# A minibinder against a Paenibacillaceae helix-turn-helix protein

A tryptophan near the N terminus is the most distinctive residue of this site on the target, a helix-turn-helix protein from Paenibacillaceae. From there the surface runs along a long helix and across to a loop rich in glycine and threonine. The binder was a 93-residue miniprotein. All structures and outcomes were computed, with the effect of each change inferred from a predicted complex and never measured.

Target sequence: MKKWDDFINEMEPERRKEAQIIQAKARMVSELIHIRETLGWTQQQLADAAGMKQPAIARFEGGTTAPSIETIIRIALALNVQIRFVGSTAGLEEAASFEEEVFV

Starting binder sequence: NFKIAVKRFEKYLEKFKKKLEKKEKNGDEKDEEEIEKLLIKAYFLFQILGQMAKNVKDDQEEYKKRFKRLLKKFVKLSEKLGIDKDFIESYLQ

Computed backbone of the complex, before any changes:
Amino acid sequence: MKKWDDFINEMEPERRKEAQIIQAKARMVSELIHIRETLGWTQQQLADAAGMKQPAIARFEGGTTAPSIETIIRIALALNVQIRFVGSTAGLEEAASFEEEVFV
Amino acid sequence: NFKIAVKRFEKYLEKFKKKLEKKEKNGDEKDEEEIEKLLIKAYFLFQILGQMAKNVKDDQEEYKKRFKRLLKKFVKLSEKLGIDKDFIESYLQ
């Protein structure tokens, strides 16, 4: 048995990139749902804040397709959430003060 | 909503199962790409549904149970591809 990440990493490069994009989007959508629920907002309240219609929020959260990055950003902005990119650097001993940012 | 998403997840898992069974019988390598696409789509839905399930109302308990049964099916199908169940264990607890 191999771990999920190992299975993904062994895929053909083009398909691997597509799968990794879909996985990243799944994590982003899940986190934004979590934030909305934690704030106690309804889907309608989020829609109003994002300048979207409630059915669009419902489709976003329902996972029918991976959303566009623009849609993810629009909803993140409505929730007052920043999207930050966290990179890794090779040779990290002397750069041990580097901390990975939590992707929210 | 949660009910519709659970039914869509079930539909994808049935497609995944059927394609996997076809590959096992025929050994057709061109089914491998489609199996991978179905797996990744099922993974996407499982992630979204896992988050949704945390806050569904009590009147949707039937669909929460159905989702958990579908997760066990997803693990079983993934294991046929040699994939360990660890990616989903946190959702089963």

In the starting model, binder helix 2 stretched from target W4 and F7 past A26 to E37. The end of binder helix 3 and the loop after it lay against the target's first residues. Each trial changed the working design, meaning the best design up to that point.

## The central helix and the W4 and F7 patch

Predicted binding to the target under Q47I was improved. Binder Q47, on helix 2, had rested against target A26 and made a backbone hydrogen bond with S30. Isoleucine kept the first contact and gave up the second, while binder L81 came to rest on target F7. A compact nonpolar side chain probably suits the methyl group of A26 better than an amide does. Q47I was carried forward.

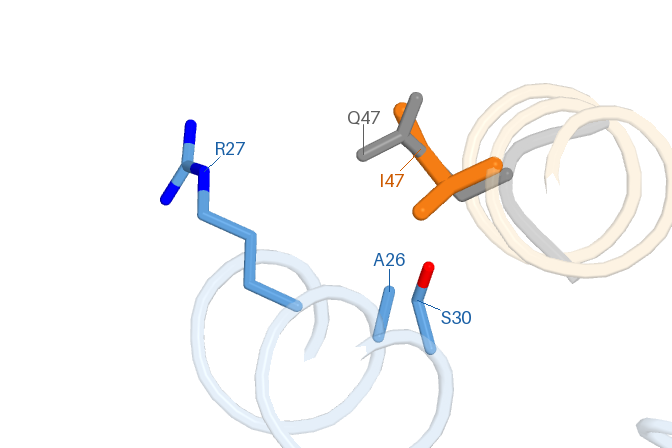
Q47I beside target A26, R27 and S30, with the old side chain in gray, the new one in orange and target residues in blue. In every panel, a dashed line is a polar contact in that particular model; the discussion ignores those that don't recur across predictions.

Modelled binding after Y43Q was much weaker. The tyrosine on helix 2 had lain against target W4 and Q23. Glutamine reached both and even added a hydrogen bond to W4, but binder F44 lost target K25, L81 lost F7, and D86 lost its salt bridge to K3. The new bond apparently could not replace a broad aromatic surface beside the tryptophan.

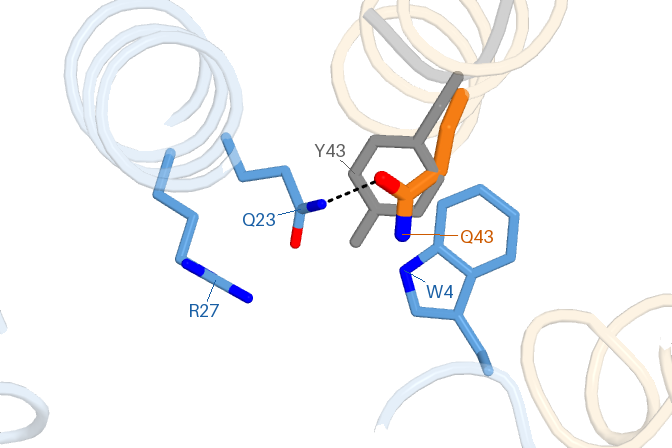
Y43Q with target W4, Q23 and R27.

Variant L81F was predicted to be strongly affinity-lowering. At the end of binder helix 3, phenylalanine met target F7 just as leucine had, and the only contact lost was between binder F44 and target K25. The contacts do not explain so large a drop, though a rigid ring may fit this corner less easily.

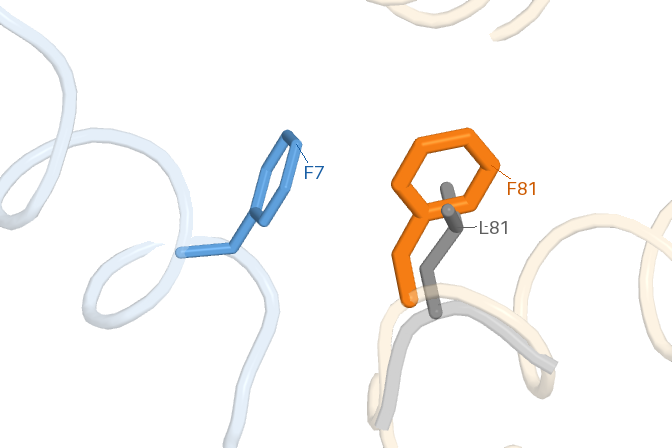
L81F next to target F7.

Given I47Y, the variant was expected to fall short of the working design in binding the target. Tyrosine extended beyond target A26 to R27 and S30. Binder I48 also gained A26 and binder N1 formed a hydrogen bond with target Q43, while L81 left F7. The ring touched more of the target, but its bulk may have shifted how helix 2 was seated.

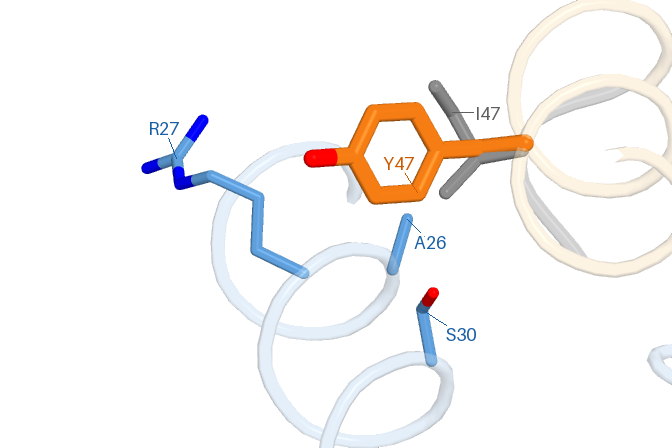
I47Y with target A26, R27 and S30.

L81G+D86N yielded a binder predicted to grip the target far less firmly than the working design. Binder L81 had covered target F7, and D86, in the final loop, had paired with target K3. The variant could not be placed reliably on the target, so its contacts are unknown. It gave up a nonpolar side chain and a negative charge together, and the loss cannot be assigned to either alone.

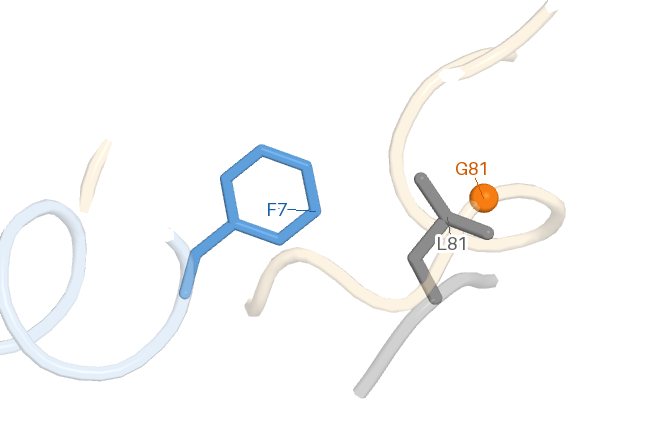
The L81G change beside target F7.

Relative to the working design, I48Q was predicted to bind worse. The isoleucine on helix 2 had leaned on target V29. Glutamine retained that contact and added a hydrogen bond to the backbone of target A26. Nearby, binder F44 and L45 traded target G63 for T64, binder Y12 also reached T64, and F44 lost K25. Burying a polar amide against valine plausibly cost more than the bond returned.

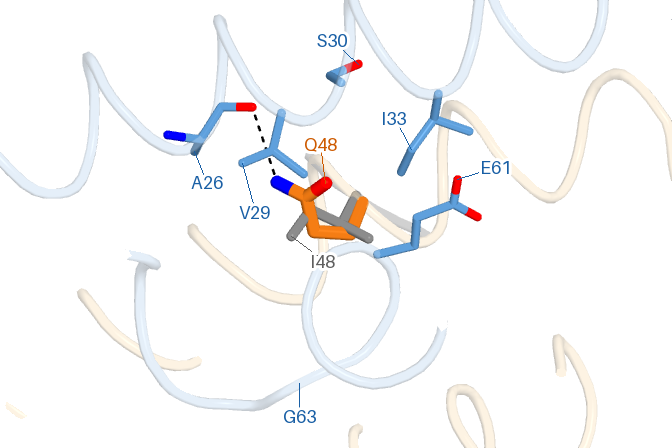
I48Q among target A26, V29, S30, I33, E61 and G63.

Computed binding under L81I was impaired. Leucine had reached target F7, whereas isoleucine made no lasting contact with the target. The two are the same size, but isoleucine branches closer to the backbone. Together with the phenylalanine result, this suggests that binder position 81 depends on shape as well as hydrophobicity.

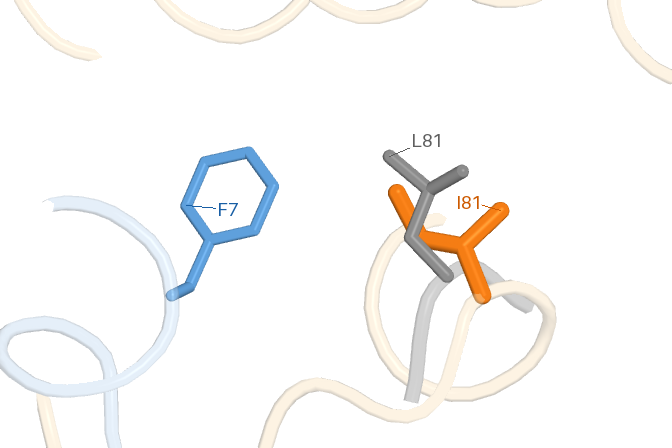
L81I and target F7.

## The G63 to P67 loop

Predicted binding after K41Q was about the same. Neither lysine nor glutamine at this helix 2 position held a consistent contact with the target, which fits the neutral result. A hydrogen bond appeared between binder Q51 and target H34 without evident benefit. The change was not kept, and the working design still carried only Q47I.

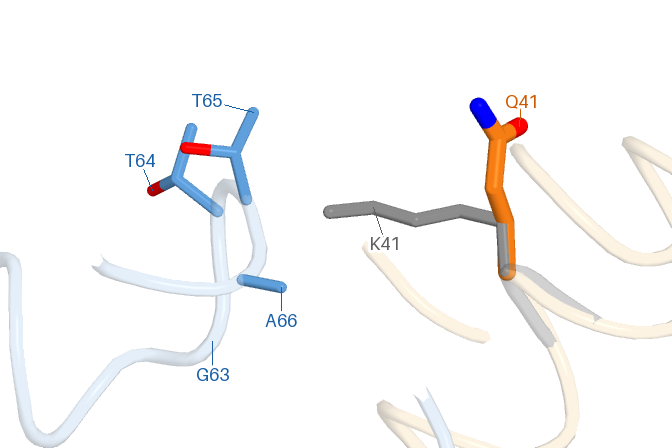
K41Q near target G63, T64, T65 and A66.

Variant F44Y was predicted to be affinity-enhancing. Binder F44 had sat between the target's long helix (I22, K25 and A26) and its loop (G63, T65, A66 and P67). Tyrosine kept I22, A26, T65 and A66. Around it, binder L45 moved from target G63 to T64, Y12 gained T64, and I48 gained S30. A hydroxylated ring may suit this partly polar boundary, although no hydrogen bond from it was seen. F44Y joined Q47I in the working design.

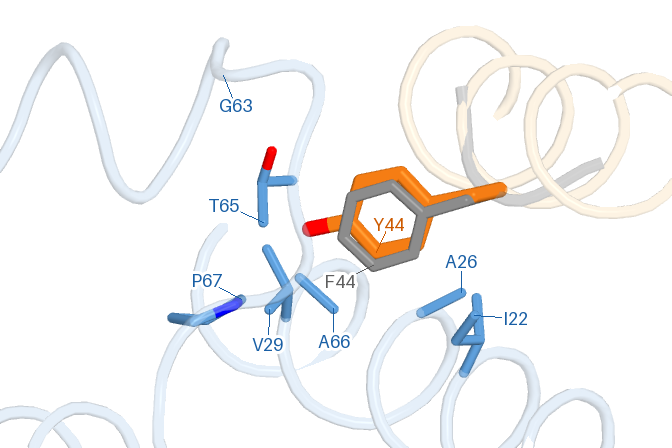
F44Y with target I22, A26, V29, G63, T65, A66 and P67.

## Along helix 2 and the target's N terminus

Given Y43Q+I48V, the variant was expected to fall far short of the working design in binding. Binder Q43 still touched target W4 and Q23, while the shorter V48 kept V29 but lost S30. Binder I40 gained target M11, and L81 lost F7. Y43Q had been very damaging alone, so it could account for this result, and the effect of valine remained unresolved.

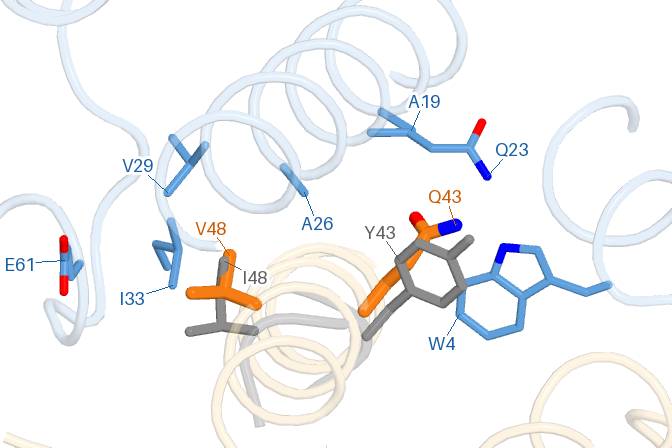
Y43Q+I48V with target W4, A19, Q23, A26, V29, I33 and E61.

I40W yielded a binder modelled to hold the target much less firmly. Binder I40, on helix 2, had fitted among target W4, A19 and I22. Tryptophan kept these and added I8. Farther along the helix, however, binder L45 lost target T64, I48 lost S30, and Q51 lost the hydrogen bond to H34 that the working design by then had. The large indole may have wedged the helix away from its other partners.

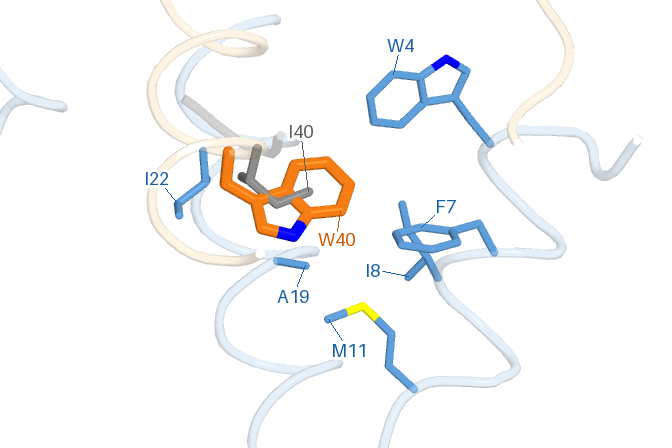
I40W among target W4, F7, I8, M11, A19 and I22.

Relative to the working design, L39E+Q51H was predicted to bind far worse. Binder L39 had nestled against target W4 and F7, while Q51, three turns along helix 2, had met S30, I33 and H34. No dependable arrangement of the complex emerged for the variant. A carboxylate against aromatic rings is a likely penalty, but neither change was tried alone.

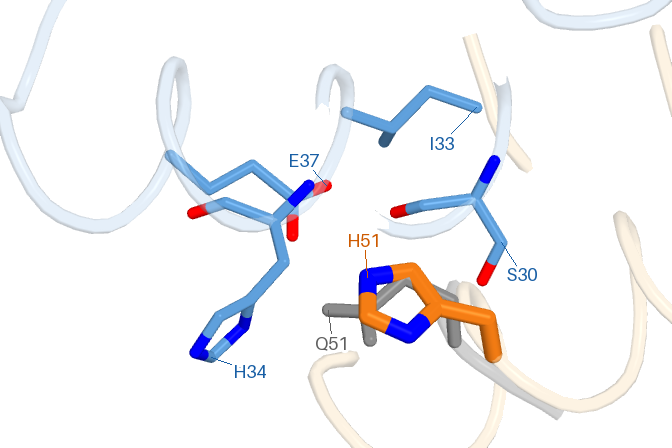
The Q51H change with target S30, I33, H34 and E37.

Predicted binding under D84Y was severely impaired. In the binder's final loop, tyrosine preserved the aspartate's contact with target M1 and its backbone-to-backbone hydrogen bond with K2. The differences lay elsewhere: binder D86 lost its salt bridge to target K3, and L81 left F7 as binder E36 reached it. Aspartate may help to shape this loop, or may add useful negative charge near the target's lysines.

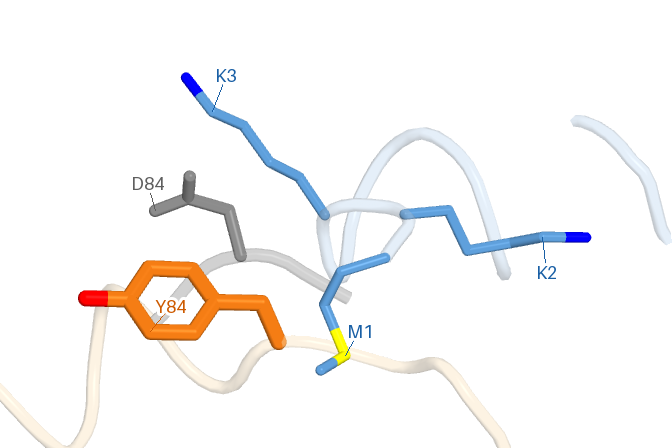
D84Y alongside target M1, K2 and K3.

Computed binding after Q51Y was much weaker. Binder Q51 had lain across target S30, I33 and H34 and formed a hydrogen bond with the histidine. Tyrosine retained only S30. Binder N55 also stopped resting against target E37, and L81 lost F7. The stiff ring seems unable to follow a surface that the flexible amide could.

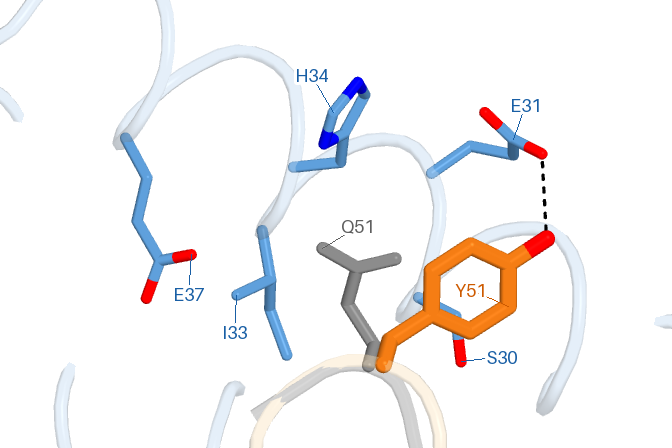
Q51Y with target S30, E31, I33, H34 and E37.

## The A19 to A26 surface and the adjoining loop

Variant A5V+I40M was predicted to be affinity-enhancing. On binder helix 1, A5 had made no persistent contact, whereas valine reached target G62. On helix 2, methionine kept target W4, A19 and I22 and added Q23, although binder I48 lost S30. A flexible chain may fill the space at position 40 more comfortably than tryptophan did, but either change could have supplied the gain. Both were carried forward.

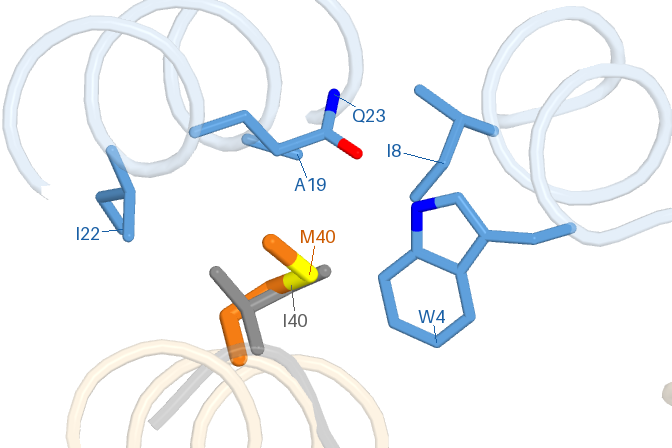
The I40M change among target W4, I8, A19, I22 and Q23.

Given E32D+I47V, the variant was expected to roughly equal the working design in binding. Binder E32, early in helix 2, had only grazed target R15, and the shorter aspartate had no regular partner. Valine sat against target A26 as isoleucine had. This fits a preference for a compact nonpolar residue at position 47, although opposing effects could have cancelled. Neither change was kept.

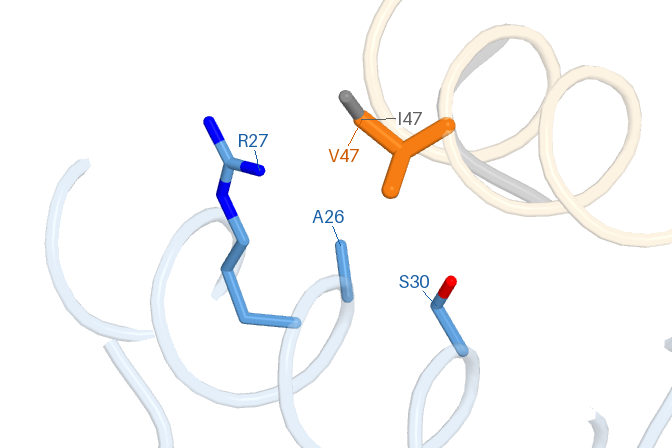
The I47V change beside target A26, R27 and S30.

K41W+I83R yielded a binder predicted to grip the target far less firmly. By this stage binder K41 formed a hydrogen bond with the backbone of target T64. Tryptophan bonded to the G63 backbone instead and spread over G63, T65 and A66. Binder Y44 gained target K25 and G63 and L45 gained G63, but binder R8 and Y12 lost T64, and I48 lost I33. In the final loop, binder I83 had covered both target W4 and F7, whereas arginine met only F7. A charge in the aromatic patch, the rearrangement at the target's loop, or both could explain the drop.

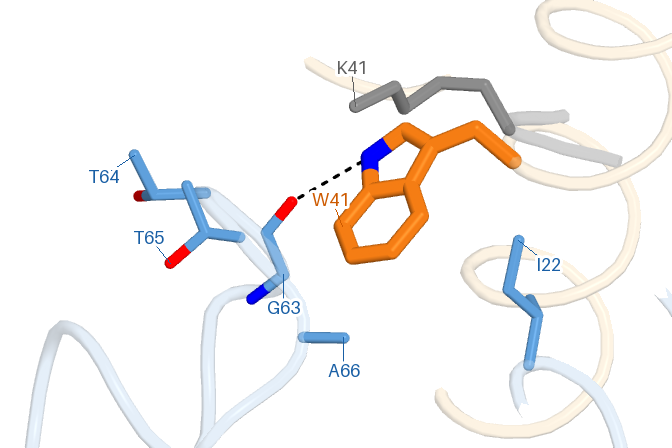
The K41W change with target I22, G63, T64, T65 and A66.

## The whole interface

The best design overall was A5V+I40M+F44Y+Q47I. It was predicted to bind far better than the starting design, and its interface was modelled with confidence.

Final binder sequence: NFKIVVKRFEKYLEKFKKKLEKKEKNGDEKDEEEIEKLLMKAYYLFIILGQMAKNVKDDQEEYKKRFKRLLKKFVKLSEKLGIDKDFIESYLQ

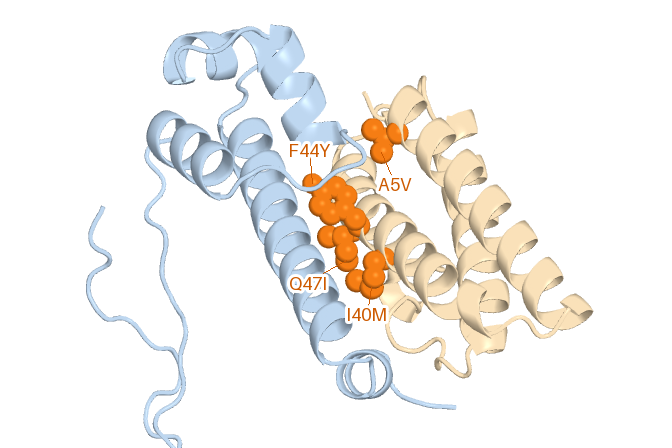
The final complex, with the target in pale blue, the binder in pale orange and the side chains that differ from the start as orange spheres.

The predictions favor a largely nonpolar cover for target W4 and F7, supplied here by binder L39, M40, Y43, L81, I83 and F87. Position 43 did best with its aromatic ring and position 81 with leucine. Position 40 accepted isoleucine or methionine, the latter favored together with V5. Beside this patch, the favored designs kept backbone hydrogen bonds from binder G82 and D84 to target K2, along with salt bridges from binder D86 to target K3 and from E36 to R15.

Along the target's long helix, the predictions favor tyrosine at binder position 44, a compact branched side chain at 47, isoleucine at 48 and glutamine at 51, with N55 bonding to target E37. They argue against large rings at binder positions 40, 47, 51, 81 and 84, and against glutamine at 43 or 48. Charges at 39 and 83 also look unfavorable, though these were tried only in pairs with other changes. Added contacts and hydrogen bonds often came with weaker predicted binding, so this target appears to reward side chains that fit their own space while leaving the rest of the interface seated.